# Reading an Antibody Interface, Edit by Edit

## The target

The target is a DUF6941 family protein from Bacillales, a family named for a domain of unknown function; the sequence shown may be only one domain of it.

Target sequence: MNSQLLCCDNIEFNKQESYHVLGRVINRLDISTMPKVIEFYVLIKLFDIEPNKTYEVELQLKDSEERLFSYTEKIILYNRRMPEQVQGVDFSTPMKAVITKCGNYNVELFIDGKIATSYPIYVCN

The binder is an antibody Fv: a heavy and a light variable domain, marked H: and L:. Residues without a prefix belong to the target. Numbering runs sequentially along each chain.

Starting binder: VH: QVQLKQSDAELVKPGASVKISCKASGYTFTFFDIHWVKQKPEQGLDWIGYINPKKGKTKYNEKFKDKVTLTADKSSSTASMHLNSLTSEDSAVYFCKREYFPIDYWGQGTTLTVSS VL: DILMTQSHKFMSTSVGDRVSITCKASQDVRFDLAWYQQKPGRSPKVLIYSALVRRTGVPDRFTGSGSGTDFTLTISNVQSEDLTDYFCQQDWNYPYTFGVGTKLELK

Computed backbone of the complex, before any changes:
Amino acid sequence: MNSQLLCCDNIEFNKQESYHVLGRVINRLDISTMPKVIEFYVLIKLFDIEPNKTYEVELQLKDSEERLFSYTEKIILYNRRMPEQVQGVDFSTPMKAVITKCGNYNVELFIDGKIATSYPIYVCN
Amino acid sequence: QVQLKQSDAELVKPGASVKISCKASGYTFTFFDIHWVKQKPEQGLDWIGYINPKKGKTKYNEKFKDKVTLTADKSSSTASMHLNSLTSEDSAVYFCKREYFPIDYWGQGTTLTVSS
Amino acid sequence: DILMTQSHKFMSTSVGDRVSITCKASQDVRFDLAWYQQKPGRSPKVLIYSALVRRTGVPDRFTGSGSGTDFTLTISNVQSEDLTDYFCQQDWNYPYTFGVGTKLELK
């Protein structure tokens, strides 16, 4: 199994045609004052998964000291691909957090309770 | 906690229009779609459509396309459903719900009665 | 439109029994099926998401099974509060569609 994350300032999902429209991919958020509410979207891409298995996923936003700033509810993902494709799923969800200091933050993906991958975002004035 | 609070029951005459509201609280209103469902006694449930509160994008079941208009007001965190040209067939309980896969939340329902 | 068929509008059971309620989709919906319970005068309450997943707070006597076109809600050790309406919904494709429901009654 493989997993990937992308963080964007916006993501829209078209369920009827099964595609995501990504806004700007972010690696940095500039904020004018602190504390500040930040909002962004995360695309979770899973591939090479078992076609008849469900996966429990969660996102957590942490700073460089591992302090938790935001998390999602646990989400059940499963294969959305046709049998002839590499088995996988794409899922997008918003995240919101109150940020109190500059620095590097990570969006961490957990699959069945284990960390799978992360995505760094630098937050500063 | 997530809550969807719907407007009170309505009694209206045939040919009139009505607005049913759904006020969201406990989450960021613009993050998730609001769906609407019609329930008639003994006839089951019909999906009406959804609105995306962030962009105002809508999708309608073709069955309701000419009957229903969905709107959302970001400033009040309120989604609304407008029904026009009411007939007795529009008498039902109408629910709003927030869709977030796999978790949803339902409003308490709004009873609409259309009678002469 | 995807038709959702619940073959039994009424089912009779006794407290303590095991009952299975079925739902059939006219097309493959993968795991995109939810089971709802609805008591008179109340909003539907989701029991099972994604065909198999119990919502937090739902008793473990409720289980979902199946995929594709054939789905089952099983209630083990039926309680008196379980004697109400159950229906399925697919969310694979628009328009979302519902089964007409199965009313679980005392035998």
């Amino acid at each position: 199994m493989n997993s990937q994350l992308l963080c964007c300032d916006n993501i829209e999902f078209n369920k009827q045609e099964s595609y995501h429209v990504l806004g700007r991919v972010i690696n940095r958020l500039d904020i004018s004052t602190m504390p500040k509410v930040i909002e962004f979207y995360v695309l979770i891409k899973l591939f090479d998964i078992e076609p008849n298995k469900t996966y429990e996923v969660e996102l957590q936003l942490k700073d460089s000291e591992e302090r938790l700033f935001s998390y999602t509810e646990k989400i059940i993902l499963y294969n959305r691909r046709m049998p002839e494709q590499v088995q996988g799923v794409d899922f997008s969800t918003p995240m919101k957090a109150v940020i109190t200091k500059c620095g590097n933050y990570n969006v961490e993906l957990f699959i069945d309770g284990k960390i799978a991958t992360s995505y760094p975002i630098y937050v500063c004035n | 906690q997530v809550q969807l609070k719907q407007s009170d029951a309505e009694l209206v005459k045939p040919g009139a229009s009505v607005k049913i509201s759904c006020k969201a609280s406990g989450y960021t209103f613009t993050f998730f779609d609001i769906h609407w469902v019609k329930q008639k006694p003994e006839q089951g449930l019909d999906w009406i459509g959804y609105i995306n509160p962030k962009k105002g994008k809508t999708k309608y079941n073709e069955k309701f396309k000419d009957k229903v208009t969905l709107t959302a007001d970001k400033s009040s965190s309120t989604a609304s459903m407008h029904l026009n040209s009411l007939t007795s067939e529009d008498s039902a309980v109408y629910f709003c719900k927030r869709e977030y896969f796999p978790i949803d939340y339902w409003g308490q329902g709004t009873t609409l009665t259309v009678s002469s | 439109d995807i038709l959702m068929t619940q073959s039994h509008k009424f089912m009779s059971t006794s407290v303590g029994d095991r009952v299975s309620i079925t739902c059939k989709a006219s097309q493959d919906v993968r795991f995109d099926l939810a089971w709802y319970q609805q008591k008179p005068g109340r909003s539907p309450k989701v029991l099972i998401y994604s065909a198999l997943v119990r919502r937090t707070g739902v008793p473990d006597r409720f289980t979902g099974s199946g995929s594709g076109t054939d789905f089952t809600l099983t209630i083990s050790n039926v309680q008196s509060e379980d004697l109400t309406d159950y229906f399925c919904q697919q969310d694979w494709n628009y328009p979302y569609t519902f089964g007409v429901g199965t009313k679980l009654e005392l035998k």

Everything below, structures and effects alike, is computed from predicted complexes and judged at the interface; nothing is measured.

## The site

The binder faces a patch of strands and loops. The heavy chain covers Glu12, Glu39, Tyr41, Pro94 and Lys96, with its third loop near Ile75 and Phe91. The light chain covers Lys15, Gln16, Tyr78 and Arg80. The patch mixes greasy surface with charges of both signs.

Each round edits the parent sequence, meaning the best design so far. Try to guess each outcome from the heading.

## Round 1: H:Thr30Val and L:Arg30Gly

Effect on affinity, H:Thr30Val with L:Arg30Gly: strongly detrimental, by prediction. The parent sequence stays as it is.

In the parent, H:Thr30 only grazes Tyr41, and L:Arg30 lightly touches Asn79, Arg81 and Met82. With the edits, the model can no longer place either residue reliably. Contacts this light do not explain so large a drop.

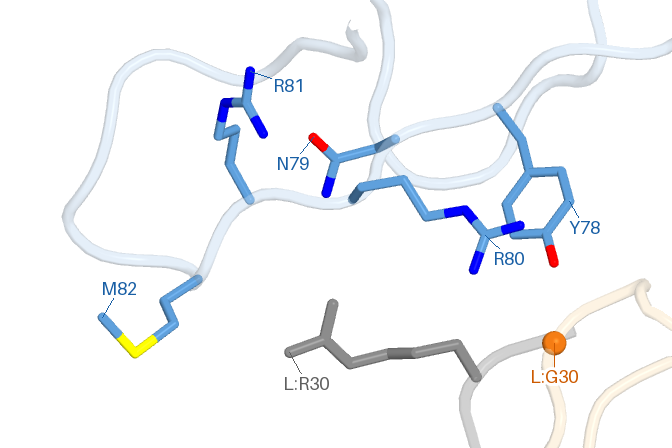
L:Arg30Gly beside target residues Tyr78, Asn79, Arg80, Arg81 and Met82, with the old side chain in gray, the new one in orange and the target in blue. Dashes in these pictures mark polar contacts in a single prediction; the text goes by what most predictions agree on, which may be fewer bonds.

## Round 2: H:Lys57Tyr and H:Lys59Tyr

Now, when it comes to H:Lys57Tyr and H:Lys59Tyr, predicted binding stays about where it was. The edits are not kept.

Both lysines sit in the second heavy loop, where they lightly touch Asn14 and Gln16. Tyr57 shifts to an equally light touch on Glu12, while Tyr59 rests more firmly against Gln16. The extra aromatic contact probably adds little here.

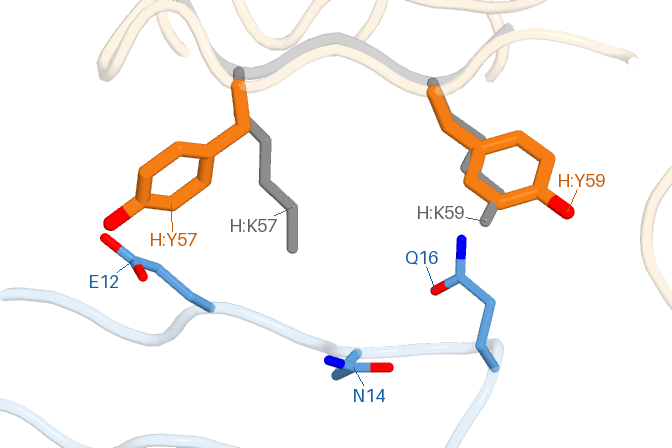
H:Lys57Tyr and H:Lys59Tyr near target residues Glu12, Asn14 and Gln16.

## Round 3: H:Phe31Tyr and L:Tyr94Thr

What H:Phe31Tyr and L:Tyr94Thr do together, basically, is reduce predicted binding by a wide margin. The parent sequence is unchanged.

H:Phe31, in the first heavy loop, lies against Glu39, Pro94 and Lys96. L:Tyr94, in the third light loop, covers Lys15 and Gln16. Neither replacement gets a trustworthy position. Threonine is much smaller than tyrosine, so lost cover over Lys15 may contribute, but the pair cannot be separated.

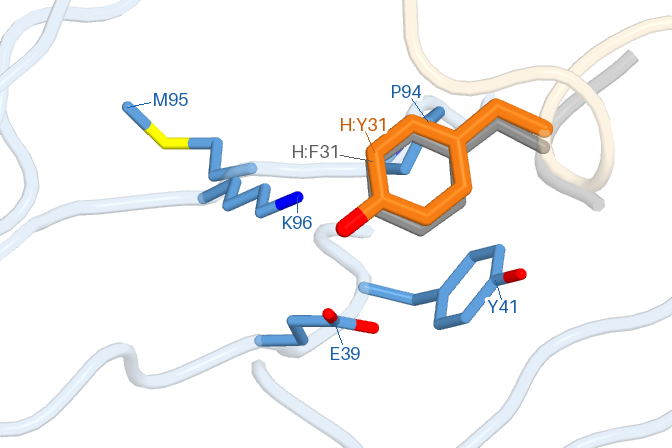
H:Phe31Tyr near target residues Glu39, Tyr41, Pro94, Met95 and Lys96.

## Round 4: L:Asp91Tyr, L:Tyr94Arg and L:Tyr96Arg

Owing to L:Asp91Tyr, L:Tyr94Arg and L:Tyr96Arg, the modelled complex weakens severely. None is carried forward.

All three positions meet Lys15 in the parent: L:Asp91 through a backbone hydrogen bond, the two tyrosines through packing, with L:Tyr94 also reaching Gln16. The new contacts cannot be modelled with confidence. A likely problem is charge, since two arginines arrive where the target already presents a positive lysine.

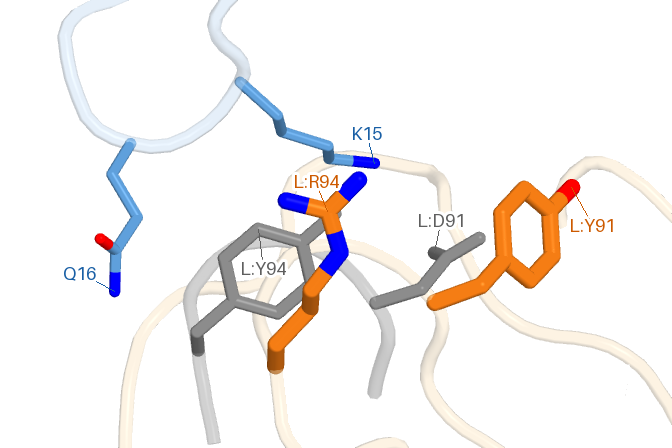
L:Asp91Tyr and L:Tyr94Arg near target residues Lys15 and Gln16.

## Round 5: H:Lys57Glu and H:Phe101Ala

There is reason to expect that H:Lys57Glu with H:Phe101Ala makes binding to the target stronger. Both edits enter the parent sequence.

H:Lys57 gives up its faint touch on Asn14, and Glu57 finds no lasting partner. H:Phe101, in the third heavy loop, packs on Ile75 and Phe91; Ala101 merely brushes them. Its neighbor H:Pro102 now packs on Lys74. On balance the contacts do not clearly explain the gain, and the round does not say which edit matters.

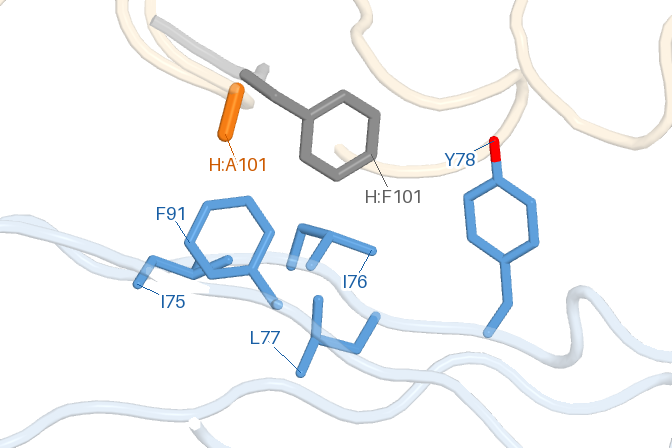
H:Phe101Ala near target residues Ile75, Ile76, Leu77, Tyr78 and Phe91.

## Round 6: H:Thr28Glu, H:Phe31His and L:Tyr94Thr

Effect on affinity, H:Thr28Glu, H:Phe31His and L:Tyr94Thr: predicted to be heavily detrimental. The Round 5 design remains the parent.

Some contacts look attractive. Glu28 forms a salt bridge with Lys96, where threonine made only light contact, and His31 hydrogen-bonds to Glu39 and Tyr41. H:Asp33 and H:Glu99 form salt bridges with Lys15, and H:Tyr50 packs on it.

The costs are spread out. His31 keeps its packing on Glu39 and Pro94 but loses Met95 and Lys96, and Thr94 holds nothing steadily. Also gone are H:Lys54's hydrogen bond to Tyr41, H:Arg98's salt bridge with Glu73 and L:Asp91's backbone hydrogen bond to Lys15. The new polar contacts apparently do not repay these losses.

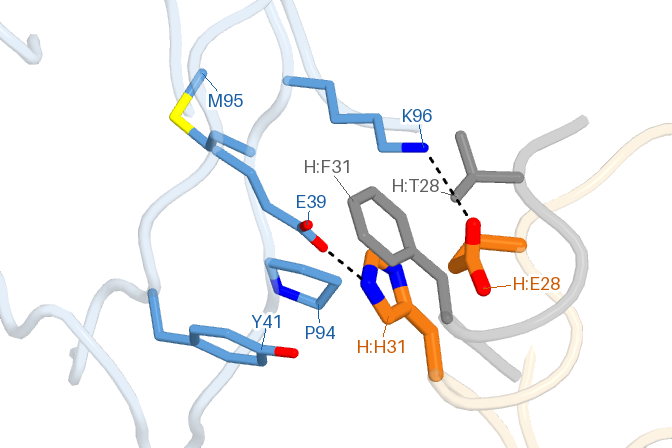
H:Thr28Glu and H:Phe31His near target residues Glu39, Tyr41, Pro94, Met95 and Lys96.

## Round 7: L:Phe31Tyr and L:Tyr94Thr

Now, when it comes to L:Phe31Tyr with L:Tyr94Thr, binding is predicted to get worse. The parent sequence stands.

L:Phe31, in the first light loop, packs on Asn52 and Tyr78. Tyr31 seems to do more: its side chain hydrogen-bonds to the backbone of Asn52, its own backbone bonds to Tyr78, and it packs on Thr54 and Tyr78. Thr94, however, loses the steady contact with Lys15 and Gln16, although H:Glu99 gains a salt bridge with Lys15. The smaller residue at L:94 is a plausible cost, not a proven one.

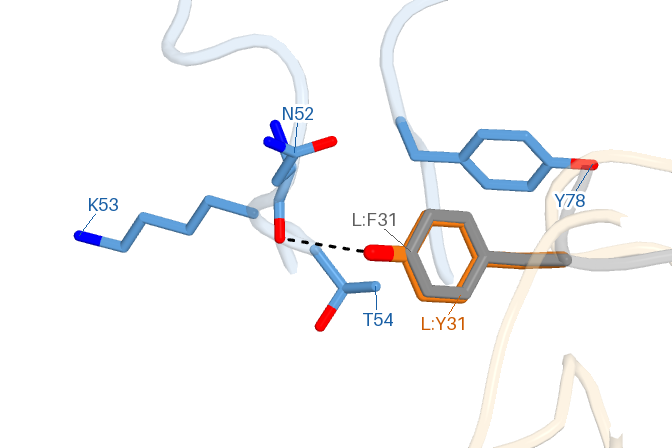
L:Phe31Tyr near target residues Asn52, Lys53, Thr54 and Tyr78.

## Round 8: H:Phe31Asn, H:Lys54Ser and H:Lys59Gln

What H:Phe31Asn, H:Lys54Ser and H:Lys59Gln do, basically, is cut predicted binding sharply. All three are dropped.

The parent's H:Phe31 packs on Glu39, Pro94, Met95 and Lys96; H:Lys54 hydrogen-bonds to Asn10 and Tyr41; H:Lys59 packs on Gln16. None of the replacements settles into a dependable position. Asparagine is small and polar, so it probably covers Pro94 and Met95 poorly.

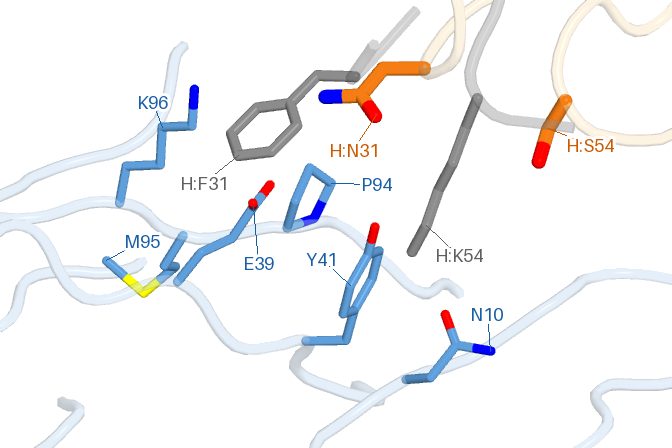
H:Phe31Asn and H:Lys54Ser near target residues Asn10, Glu39, Tyr41, Pro94, Met95 and Lys96.

## Round 9: H:Tyr100Thr and L:Tyr96Arg

Owing to H:Tyr100Thr and L:Tyr96Arg, the complex is predicted to weaken. The parent does not change.

H:Tyr100 packs on Ile75, Phe91 and Thr93 and hydrogen-bonds to Thr93; Thr100 just grazes Glu73. L:Tyr96 packs on Lys15, while Arg96 keeps no steady contact. L:Asp91's backbone bond to Lys15 goes too, though H:Asp33 gains a salt bridge there. The loss of a large aromatic ring at H:100 likely matters, alongside the like charges at L:96.

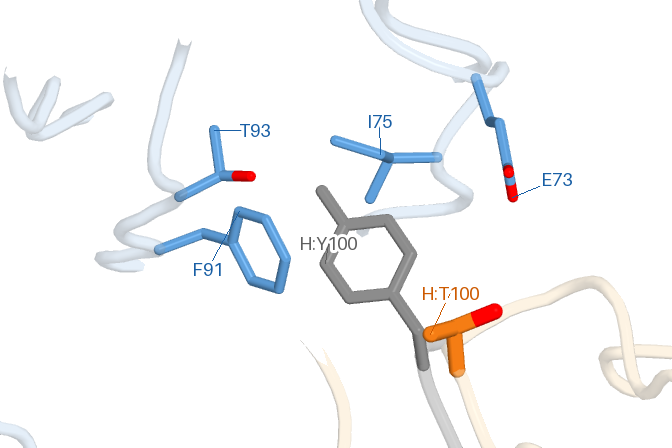
H:Tyr100Thr near target residues Glu73, Ile75, Phe91 and Thr93.

## Round 10: H:Phe31Lys and H:Pro102Phe

There is reason to expect that H:Phe31Lys with H:Pro102Phe makes binding much weaker. Neither is adopted.

H:Phe31 leaves its packing on Glu39, Pro94, Met95 and Lys96, and H:Pro102 its packing on Lys74 and Ile75. The model is unsure where either new side chain goes. Lysine at H:31 may suffer from bringing a positive charge close to Lys96.

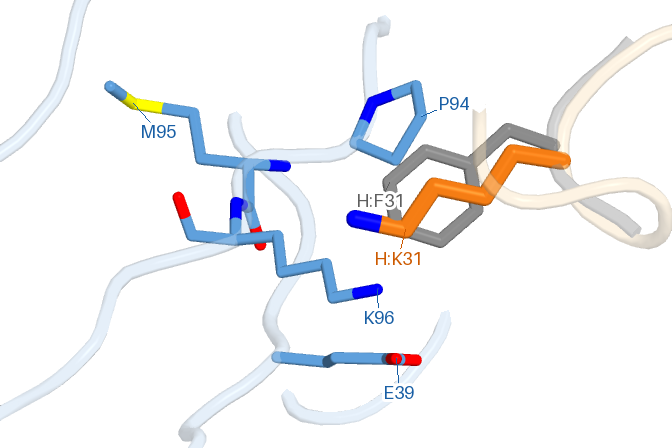
H:Phe31Lys, laid onto the earlier design's pose, near target residues Glu39, Pro94, Met95 and Lys96.

## Round 11: H:Phe31Ile and L:Trp92Leu

Effect on affinity, H:Phe31Ile with L:Trp92Leu: strongly detrimental, according to the prediction. The parent sequence is retained.

Both edits swap an aromatic residue for a smaller greasy one. H:Phe31 serves the Pro94 region, and L:Trp92 packs on Arg80; neither replacement is placed with confidence. Greasiness without an aromatic ring may not be enough, though the round cannot say at which position.

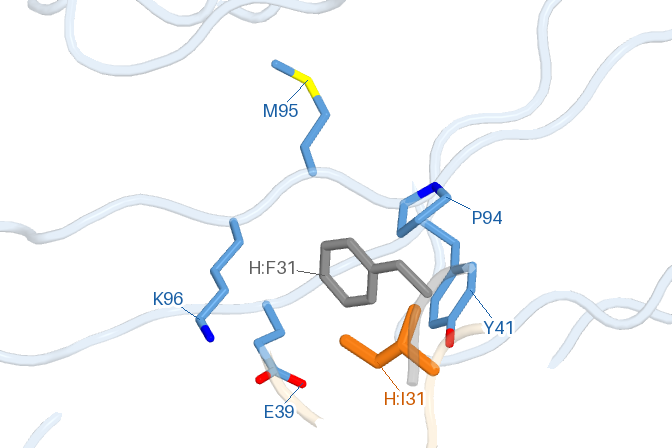
H:Phe31Ile near target residues Glu39, Tyr41, Pro94, Met95 and Lys96.

## Round 12: H:Lys54Gly, L:Ser50Pro and L:Arg55Gly

Now, when it comes to H:Lys54Gly, L:Ser50Pro and L:Arg55Gly, predicted binding gets better. All three join the parent sequence.

H:Lys54 loses its hydrogen bonds to Asn10 and Tyr41, but its neighbor H:Lys55 takes over: its side chain hydrogen-bonds to Asn10 and to the backbone of Ile11, and packs on Tyr41. In the second light loop, Pro50 packs on Ile76 and Tyr78, which serine barely reached. L:55 has no steady contact before or after, and H:Pro102 lets go of Lys74. Proline's greasy ring plausibly suits Ile76 and Tyr78, but the gain belongs to the set.

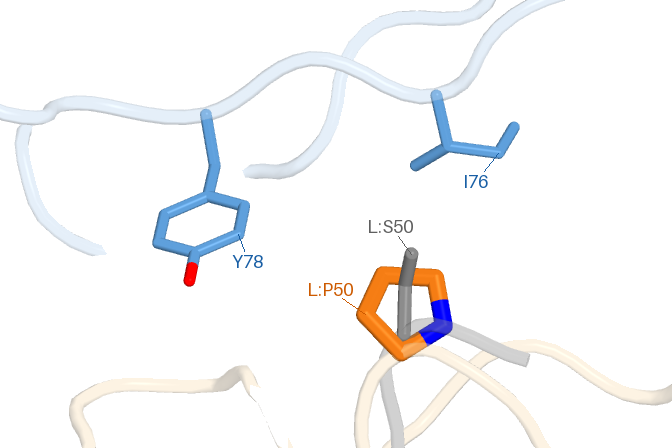
L:Ser50Pro near target residues Ile76 and Tyr78.

## Round 13: H:Thr28Gln and H:Phe31His

What H:Thr28Gln and H:Phe31His do, basically, is lower predicted binding by a large amount. The Round 12 design stays the parent.

Residue 28 touches Lys96 lightly before and after. His31 still packs on Pro94 and Met95 but gives up Glu39 and Lys96. H:Phe32 gains packing on Glu73, and L:Asn93 a hydrogen bond to Gln16. Meanwhile L:Asp32 loses its backbone bond to Tyr78, and L:Val53 its packing on Ile76. The smaller, more polar ring at H:31 is a reasonable suspect.

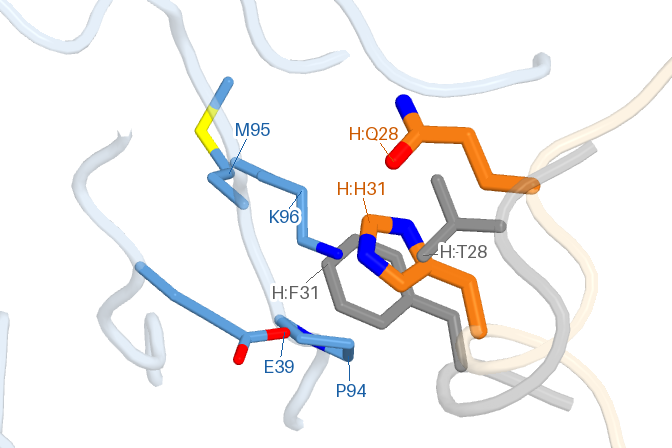
H:Thr28Gln and H:Phe31His near target residues Glu39, Pro94, Met95 and Lys96.

## Round 14: H:Phe31Leu, L:Arg30Trp and L:Pro50Ser

Owing to H:Phe31Leu, L:Arg30Trp and L:Pro50Ser, the predicted complex weakens greatly. The parent is kept.

H:Phe31 again leaves its four-residue contact, L:Arg30 its packing on Tyr78, and L:Pro50 its packing on Ile76 and Tyr78. No replacement has a reliable position. Leucine is greasy but lacks the aromatic ring, and serine gives back proline's greasy surface; either could contribute.

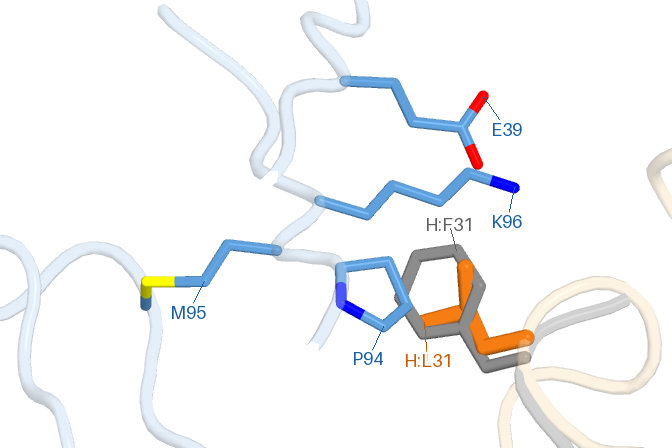
H:Phe31Leu near target residues Glu39, Pro94, Met95 and Lys96.

## The best design

The Round 12 design is the overall best, predicted to bind far better than the start. It carries H:Lys54Gly, H:Lys57Glu, H:Phe101Ala, L:Ser50Pro and L:Arg55Gly. Confidence in its modelled interface is moderate.

Final binder: VH: QVQLKQSDAELVKPGASVKISCKASGYTFTFFDIHWVKQKPEQGLDWIGYINPGKGETKYNEKFKDKVTLTADKSSSTASMHLNSLTSEDSAVYFCKREYAPIDYWGQGTTLTVSS VL: DILMTQSHKFMSTSVGDRVSITCKASQDVRFDLAWYQQKPGRSPKVLIYPALVRGTGVPDRFTGSGSGTDFTLTISNVQSEDLTDYFCQQDWNYPYTFGVGTKLELK

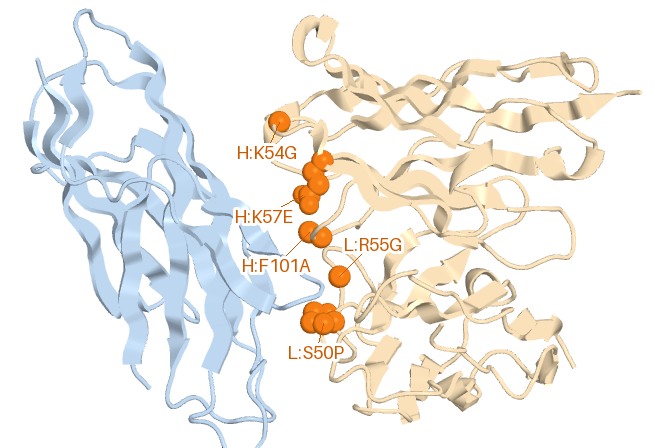
The whole final complex, with the target in pale blue, the binder in pale orange and the side chains that differ from the start as orange spheres.

## What this target wants from a binder

The predictions favor phenylalanine at H:31, over Glu39, Pro94, Met95 and Lys96. Tyrosine, histidine, asparagine, lysine, isoleucine and leucine all appear in much weaker designs, though always alongside other edits.

Around Lys15, they favor tyrosines at L:94 and L:96 and aspartate at L:91. Avoid arginine at L:94 and L:96, and be wary of threonine at L:94; here too, no edit was tested alone. Keeping L:Trp92 over Arg80 and H:Tyr100 near Ile75 and Phe91 also looks sensible.

Near Asn10, Ile11 and Glu12, one well-placed lysine, H:Lys55, seems to serve, with glycine tolerated at H:54. Close to Ile76 and Tyr78, a compact greasy residue such as L:Pro50 fits the better design. At H:101, small alanine is acceptable: more bulk is not always more binding.

Finally, count what an edit removes as well as what it adds. New salt bridges and hydrogen bonds accompany several of the weaker predictions.